YoeB is a bacterial endoribonuclease, the toxin of a toxin–antitoxin pair. The site in question spans a strand near its N-terminus and the helices that follow, a surface where hydrophobic side chains sit among lysines and glutamates.

Target sequence: MWKVEYTKQAVKDLEKIKQASLTSSVKGLVEILKVNPYQNPPPYEKLVGDLSGAYSRRINIKHRLVYSIDKDKRYVRILRMWTHYE

The binder is a 126-residue nanobody, numbered sequentially along its chain rather than by an antibody scheme. Its three binding loops are CDR1, CDR2 and CDR3.

Starting design: QVQLQESGGGLVQAGGSLRLSCAASGGVSRLLIMAWFRQAPGKAREFAAGILIILDTKDYEDSVKGRFTISRDNAKNTMYLQMNSLKPEDTAVYYCAAALPSPSIIVFGEKFYSYWGKGTQVTVSS

This is the structural model for those sequences.
Amino acid sequence: MWKVEYTKQAVKDLEKIKQASLTSSVKGLVEILKVNPYQNPPPYEKLVGDLSGAYSRRINIKHRLVYSIDKDKRYVRILRMWTHYE
Amino acid sequence: QVQLQESGGGLVQAGGSLRLSCAASGGVSRLLIMAWFRQAPGKAREFAAGILIILDTKDYEDSVKGRFTISRDNAKNTMYLQMNSLKPEDTAVYYCAAALPSPSIIVFGEKFYSYWGKGTQVTVSS
Repeated sequence: MWKVEYTKQAVKDLEKIKQASLTSSVKGLVEILKVNPYQNPPPYEKLVGDLSGAYSRRINIKHRLVYSIDKDKRYVRILRMWTHYE
Repeated sequence: QVQLQESGGGLVQAGGSLRLSCAASGGVSRLLIMAWFRQAPGKAREFAAGILIILDTKDYEDSVKGRFTISRDNAKNTMYLQMNSLKPEDTAVYYCAAALPSPSIIVFGEKFYSYWGKGTQVTVSS
């Protein structure tokens, strides 16, 4: 099992996820990350540019869960839960 | 200030069951996570089970997975630990713990919990 941790910003994003009624969707993704952060399906993207080394999974059509993986310590770090790009 | 009060400990035969309760009061709307830790005689205190409240995600230490069930009644601000198929190795003082949001949260890490109950003794006889 992989341990999951949350950055300060990810904790703030959780309040917005609750307000948007997306907690069940996020919970489902977090459970996948605990088992295998590389599991496919559901698909994920490896990010490039400023977020190189991070990963993204869709929460819905507008929101993404962004995280990094520490293979040596077997941690997944939740960085952001983006509410939208409008 | 958050205050935590455990109850439900006691003496039970191996294979038996107990249900622990942890009532939380004071500042409870800001709690991020609640957990049960346990400390066996002569050992370090270790994580047993926890709930990240917003997501209702539950985590268990491997030795209790499948036997212990953590739950929370949000209306009563009370967390429960249902302990089934108890073994002598489960003998310990069980502590309720809680954390507010902080710069980072590691569910299994004792040092990330700011509020602690006084503990309740669970003794499992063979």

Every structure and outcome here is computed, and none has been confirmed by experiment.

## Round 1: P101V

The binder's Pro101, in CDR3, rests against the target's Val11, and P101V replaces it with valine. By the model's reckoning, the variant is a weaker binder than the starting design, so proline stays. No reliable bound arrangement emerges. Valine is also nonpolar, which suggests that proline's contribution lies in shaping the loop.

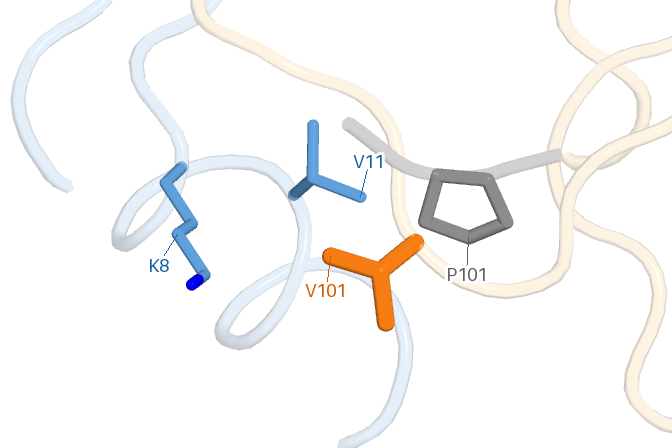
P101V near the target's Lys8 and Val11, with the old side chain in gray, the new one in orange and target residues in blue. Each close-up shows one of several predicted models, with close polar atoms joined by dashes; the discussion ignores those that don't recur across predictions.

## Round 2: D59E

Asp59 in CDR2 forms a salt bridge with the target's Lys34. If D59E is engineered into this binder, the target is expected to find it a looser partner, and aspartate is kept. The glutamate's contacts are uncertain. Since the charge is unchanged, the extra methylene may put the carboxylate in a less useful place.

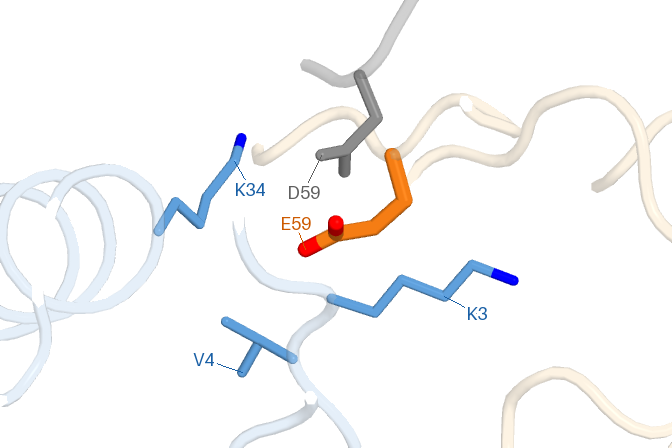
D59E with the target's Lys3, Val4 and Lys34.

## Round 3: T57S

Thr57 in CDR2 lies against the target's Lys27. T57S removes its methyl group, and predicted affinity rises, making this the best design so far. Ser57 makes a hydrogen bond to the target's Lys34. Without the branching methyl, the hydroxyl is probably freer to turn toward that lysine.

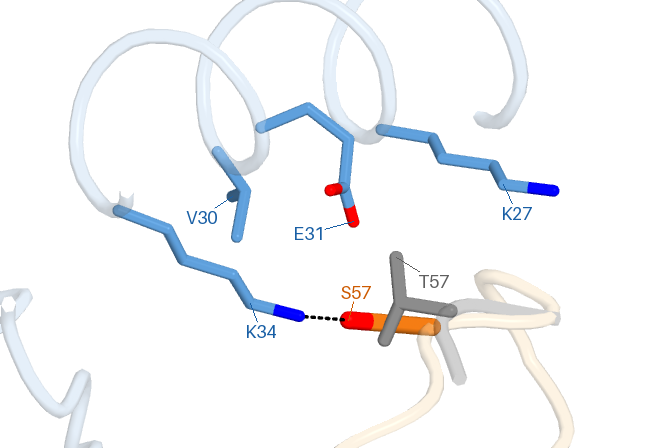
T57S with the target's Lys27, Val30, Glu31 and Lys34.

## Round 4: L55P

L55P changes a CDR2 leucine that nestles among the target's Leu14, Thr23 and Val26. According to the prediction, the variant binds far worse than the best design so far, and it is dropped. The model cannot place it with confidence. Proline likely fills less of this largely hydrophobic patch, and its ring may also distort the loop.

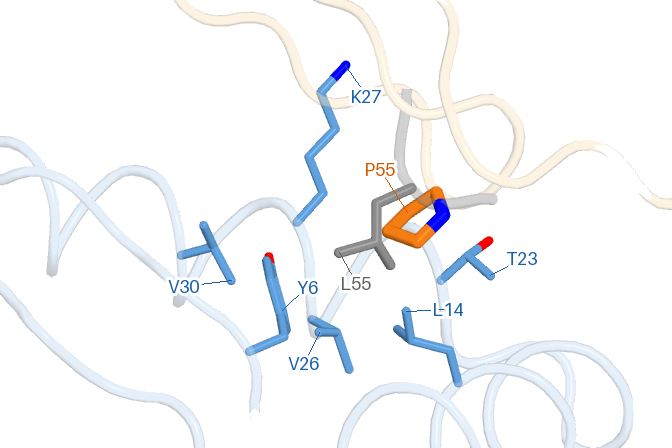
L55P laid onto the earlier design's pose, near the target's Leu14, Thr23 and Val26.

## Round 5: L55M

L55M offers methionine to the same target residues, Leu14, Thr23 and Val26. Its modelled effect on binding is to weaken it greatly, so leucine remains. There is no dependable structure to inspect, but hydrophobicity alone seems insufficient. A flexible, unbranched chain may fit less snugly than leucine's forked tip.

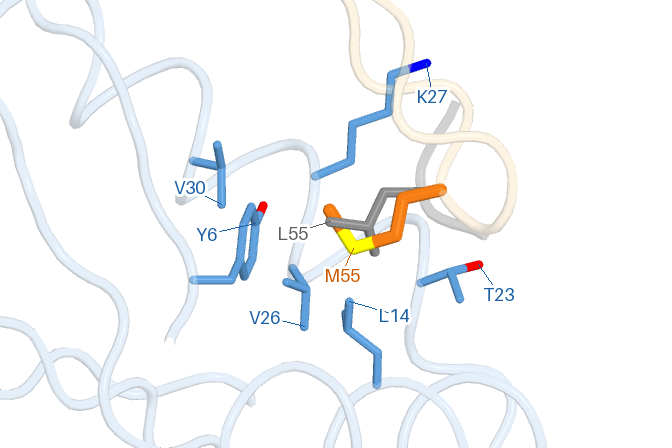
L55M with the target's Tyr6, Leu14, Thr23 and Val26.

## Round 6: S57E

S57E puts a negative charge where the binder's Ser57 hydrogen-bonds to the target's Lys34. Carrying it, the binder is predicted to bind far worse than the best design so far, and serine stays. The variant's position on the target is unresolved. An acid near a lysine sounds attractive, but glutamate may be too long, and the target's nearby Glu31 could repel it.

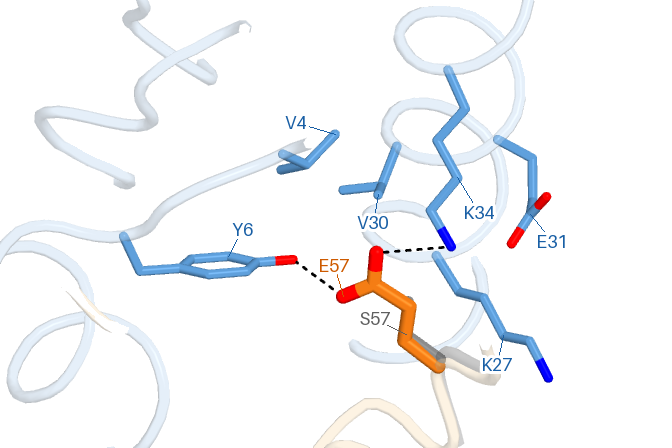
S57E with the target's Lys27, Val30, Glu31 and Lys34.

## Round 7: S57K

S57K swaps the same serine, partner to the target's Lys34, for a positive side chain. By the model's reckoning, this is a much weaker binder than the best design so far, and it is set aside. Its contacts cannot be assigned reliably. Repulsion from Lys34 is plausible, although poor results with both charges point toward size as a shared problem.

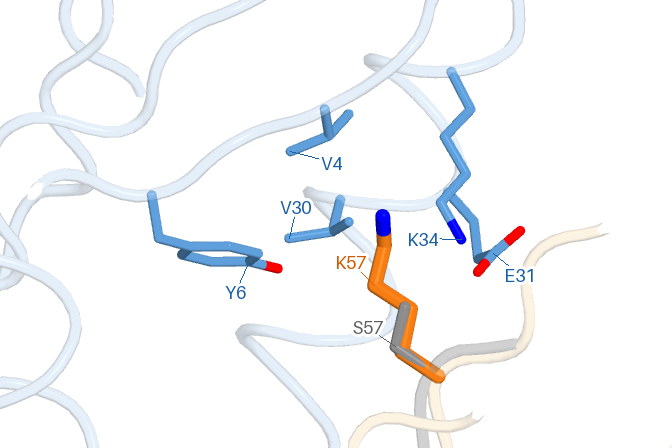
S57K laid onto the earlier design's pose, near the target's Val30, Glu31 and Lys34.

## Round 8: L32D

In the best design so far, Leu32 of CDR1 leans on the target's Val11. With L32D built in, the target is expected to find the binder a far looser partner, so leucine is retained. The prediction settles on no clear complex. Aspartate would probably give up a hydrophobic contact and place a charge beside a valine that cannot compensate for it.

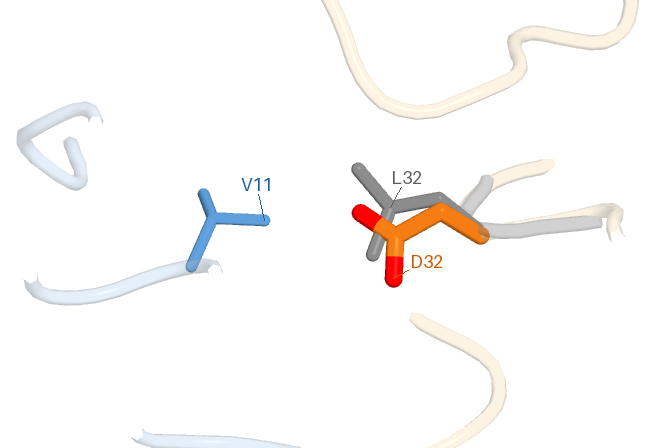
L32D laid onto the earlier design's pose, beside the target's Val11.

## Round 9: L55H

The binder's Leu55 still sits against the target's Leu14, Thr23 and Val26. L55H turns it into histidine, and computed affinity falls sharply, leaving the best design so far unchanged. No trustworthy placement is found. A flat, polar ring is presumably a poor match for a surface that suits a branched hydrocarbon.

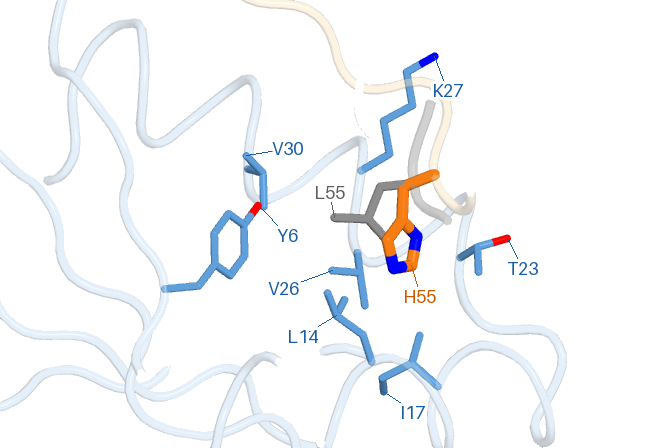
L55H laid onto the earlier design's pose, near the target's Leu14, Ile17, Thr23 and Val26.

## Round 10: D56E

D56E lengthens Asp56 in CDR2, which holds the target's Lys27 through a backbone hydrogen bond and a salt bridge. According to the prediction, the variant binds about as well as the best design so far, which keeps its aspartate. Glu56 preserves the backbone bond but loses the salt bridge. That ion pair may therefore add little, as is often the case for charges exposed to water.

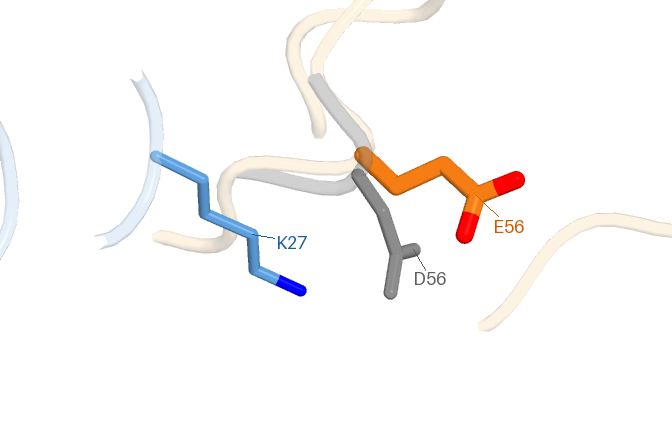
D56E with the target's Lys27.

## Round 11: L55Y

L55Y brings a large aromatic side chain to the spot where the binder's leucine meets the target's Leu14, Thr23 and Val26. What this does to predicted binding is weaken it severely, and the substitution is discarded. The bound geometry is again uncertain, though tyrosine may be too bulky. Together with proline, methionine and histidine, it suggests a patch that is selective for leucine's size and shape.

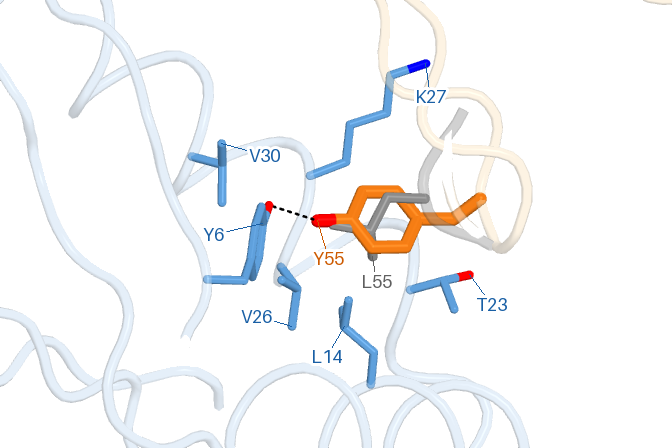
L55Y with the target's Tyr6, Leu14, Thr23 and Val26.

## Round 12: I105Y

Ile105 in CDR3 only grazes the target's Glu5, Tyr6 and Val11. Carrying I105Y, the binder is modelled to bind much like the best design so far, so isoleucine stays. Tyr105 brushes the target's Tyr6, Thr7 and Lys8. Neither side chain is closely engaged in this design, which may be why the exchange matters so little.

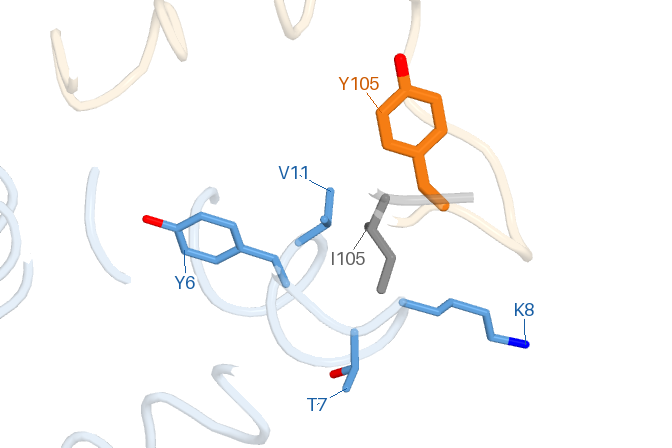
I105Y with the target's Tyr6, Thr7, Lys8 and Val11.

## Round 13: S57N

S57N replaces the binder's hydroxyl that bonds to the target's Lys34 with a larger, neutral amide. By the model's reckoning, the variant is a weaker binder than the best design so far, and it is not kept. Asn57 contacts the target's Val30 and hydrogen-bonds to Glu31 instead. These contacts apparently do not repay the loss of the bond to Lys34, and serine, the smallest residue tried here, seems to fit best.

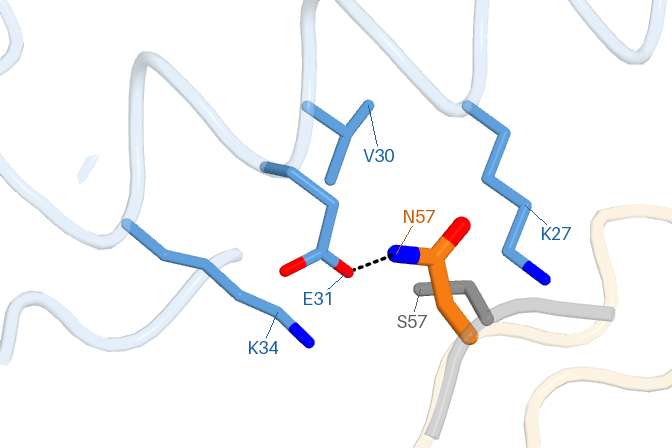
S57N with the target's Lys27, Val30, Glu31 and Lys34.

## Round 14: P103R

Pro103 in CDR3 shares a backbone hydrogen bond with the target's Lys8 in the starting design, but only skims it in the best design so far. If P103R is introduced, the target is predicted to find the binder a far tighter partner, and the substitution is carried forward with T57S.

Arg103 makes only glancing contact with the target's Lys8 and Val11, so its own contacts do not explain the gain. Its neighbor Ser104, however, now sits against the target's Thr7. Removing proline's constraint may let the loop settle closer to the target.

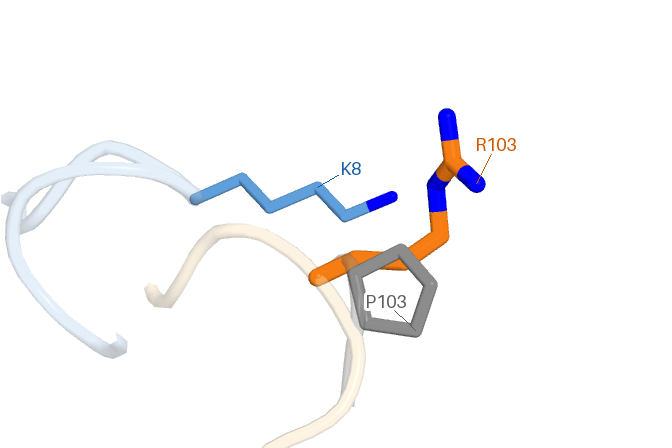
P103R with the target's Lys8.

## Round 15: F108S

Phe108 in CDR3 presses against the target's Lys3. F108S trims it to serine, and computed affinity rises, giving a new best design so far. Ser108 hardly reaches Lys3, but contacts appear in CDR2: Leu52 meets the target's Leu14, and Leu55 meets its Tyr6. Losing the ring may allow the whole nanobody to seat its hydrophobic residues more fully.

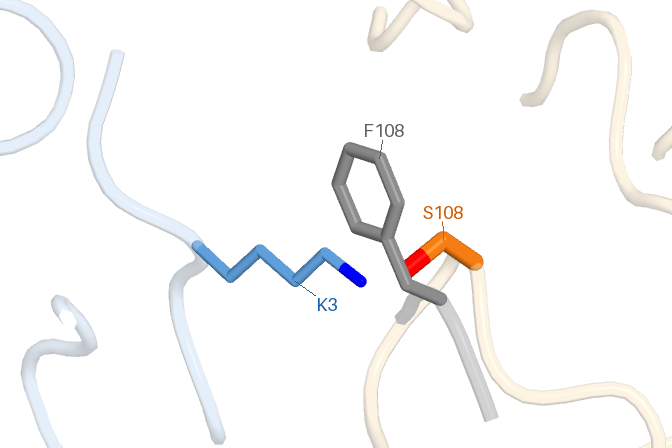
F108S with the target's Lys3.

## Round 16: I105K

The binder's Ile105 now lies against the target's Tyr6, and their backbones share a hydrogen bond. According to the prediction, the I105K variant binds far worse than the best design so far, so isoleucine is kept. The model gives no firm picture of this complex. Tyrosine was tolerated in an earlier design, so the trouble may be lysine's charge near a lysine-rich surface, the closer fit this position now has, or both.

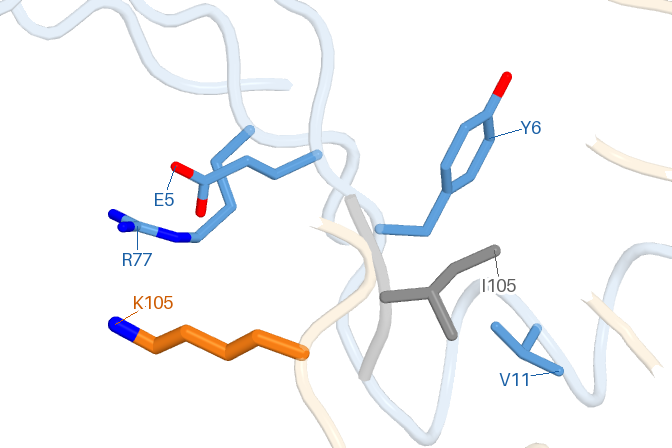
I105K with the target's Glu5, Tyr6, Val11 and Arg77.

## Round 17: S108Y

S108Y puts an aromatic ring where the binder's serine lightly touches the target's Lys3. Its effect on modelled binding is to weaken it greatly, and serine stays. Tyr108 rests on Lys3, while the binder's Leu55 loses contact with the target's Tyr6. This mirrors F108S and supports the idea that bulk here gains a local contact at the expense of packing elsewhere.

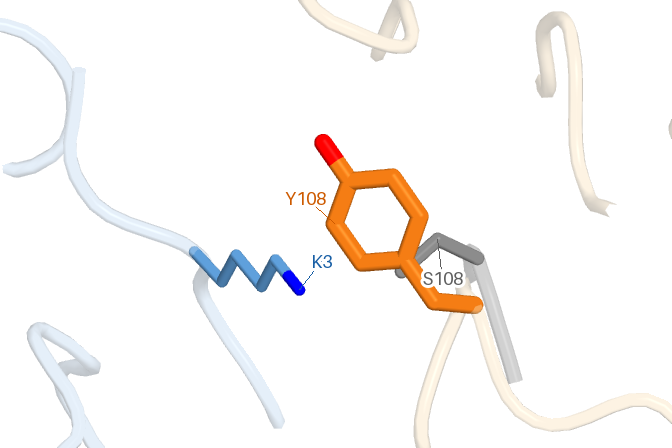
S108Y with the target's Lys3.

## The final design and what YoeB wants

The best design overall comes from round 15 and carries T57S, P103R and F108S. It is predicted to bind far better than the starting design, with a confidently modelled interface.

Final sequence: QVQLQESGGGLVQAGGSLRLSCAASGGVSRLLIMAWFRQAPGKAREFAAGILIILDSKDYEDSVKGRFTISRDNAKNTMYLQMNSLKPEDTAVYYCAAALPSRSIIVSGEKFYSYWGKGTQVTVSS

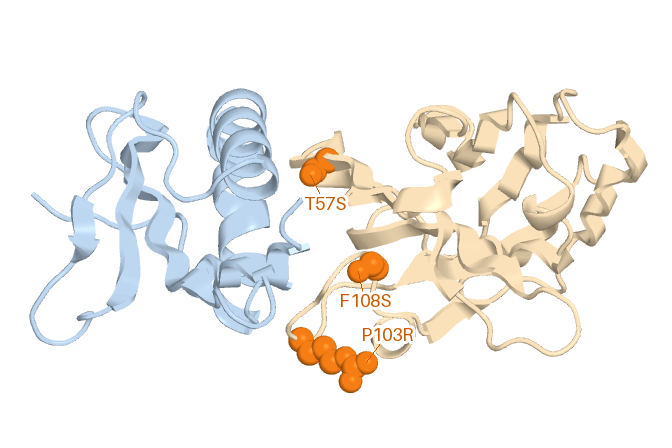
The whole final complex, with the target in pale blue, the binder in pale orange and the side chains that differ from the start as orange spheres.

The predictions favor a hydrophobic center built from the binder's Leu52, Ile54 and Leu55, which together cover the target's Tyr6, Leu14, Lys18, Thr23 and Val26. Position 55 strongly prefers leucine to every alternative tried. Near the target's Val11, the binder does better with Leu32 than with aspartate, and with Pro101 than with valine.

Beside that center, short polar side chains are favored for meeting the target's lysines. The binder's Ser57 and Asp59 both engage Lys34, and larger replacements lower predicted affinity. Position 56, facing Lys27, accepts either acid with its backbone bond intact.

In CDR3, the predictions favor arginine over proline at 103, an uncharged, hydrophobic residue at 105 and a small one at 108, with binder residues 104 to 106 lying along the target's Glu5, Tyr6 and Thr7. The changes they argue against are reshaping Leu55, enlarging 57 or 59, putting an acid at 32 or a lysine at 105, and placing an aromatic ring at 108.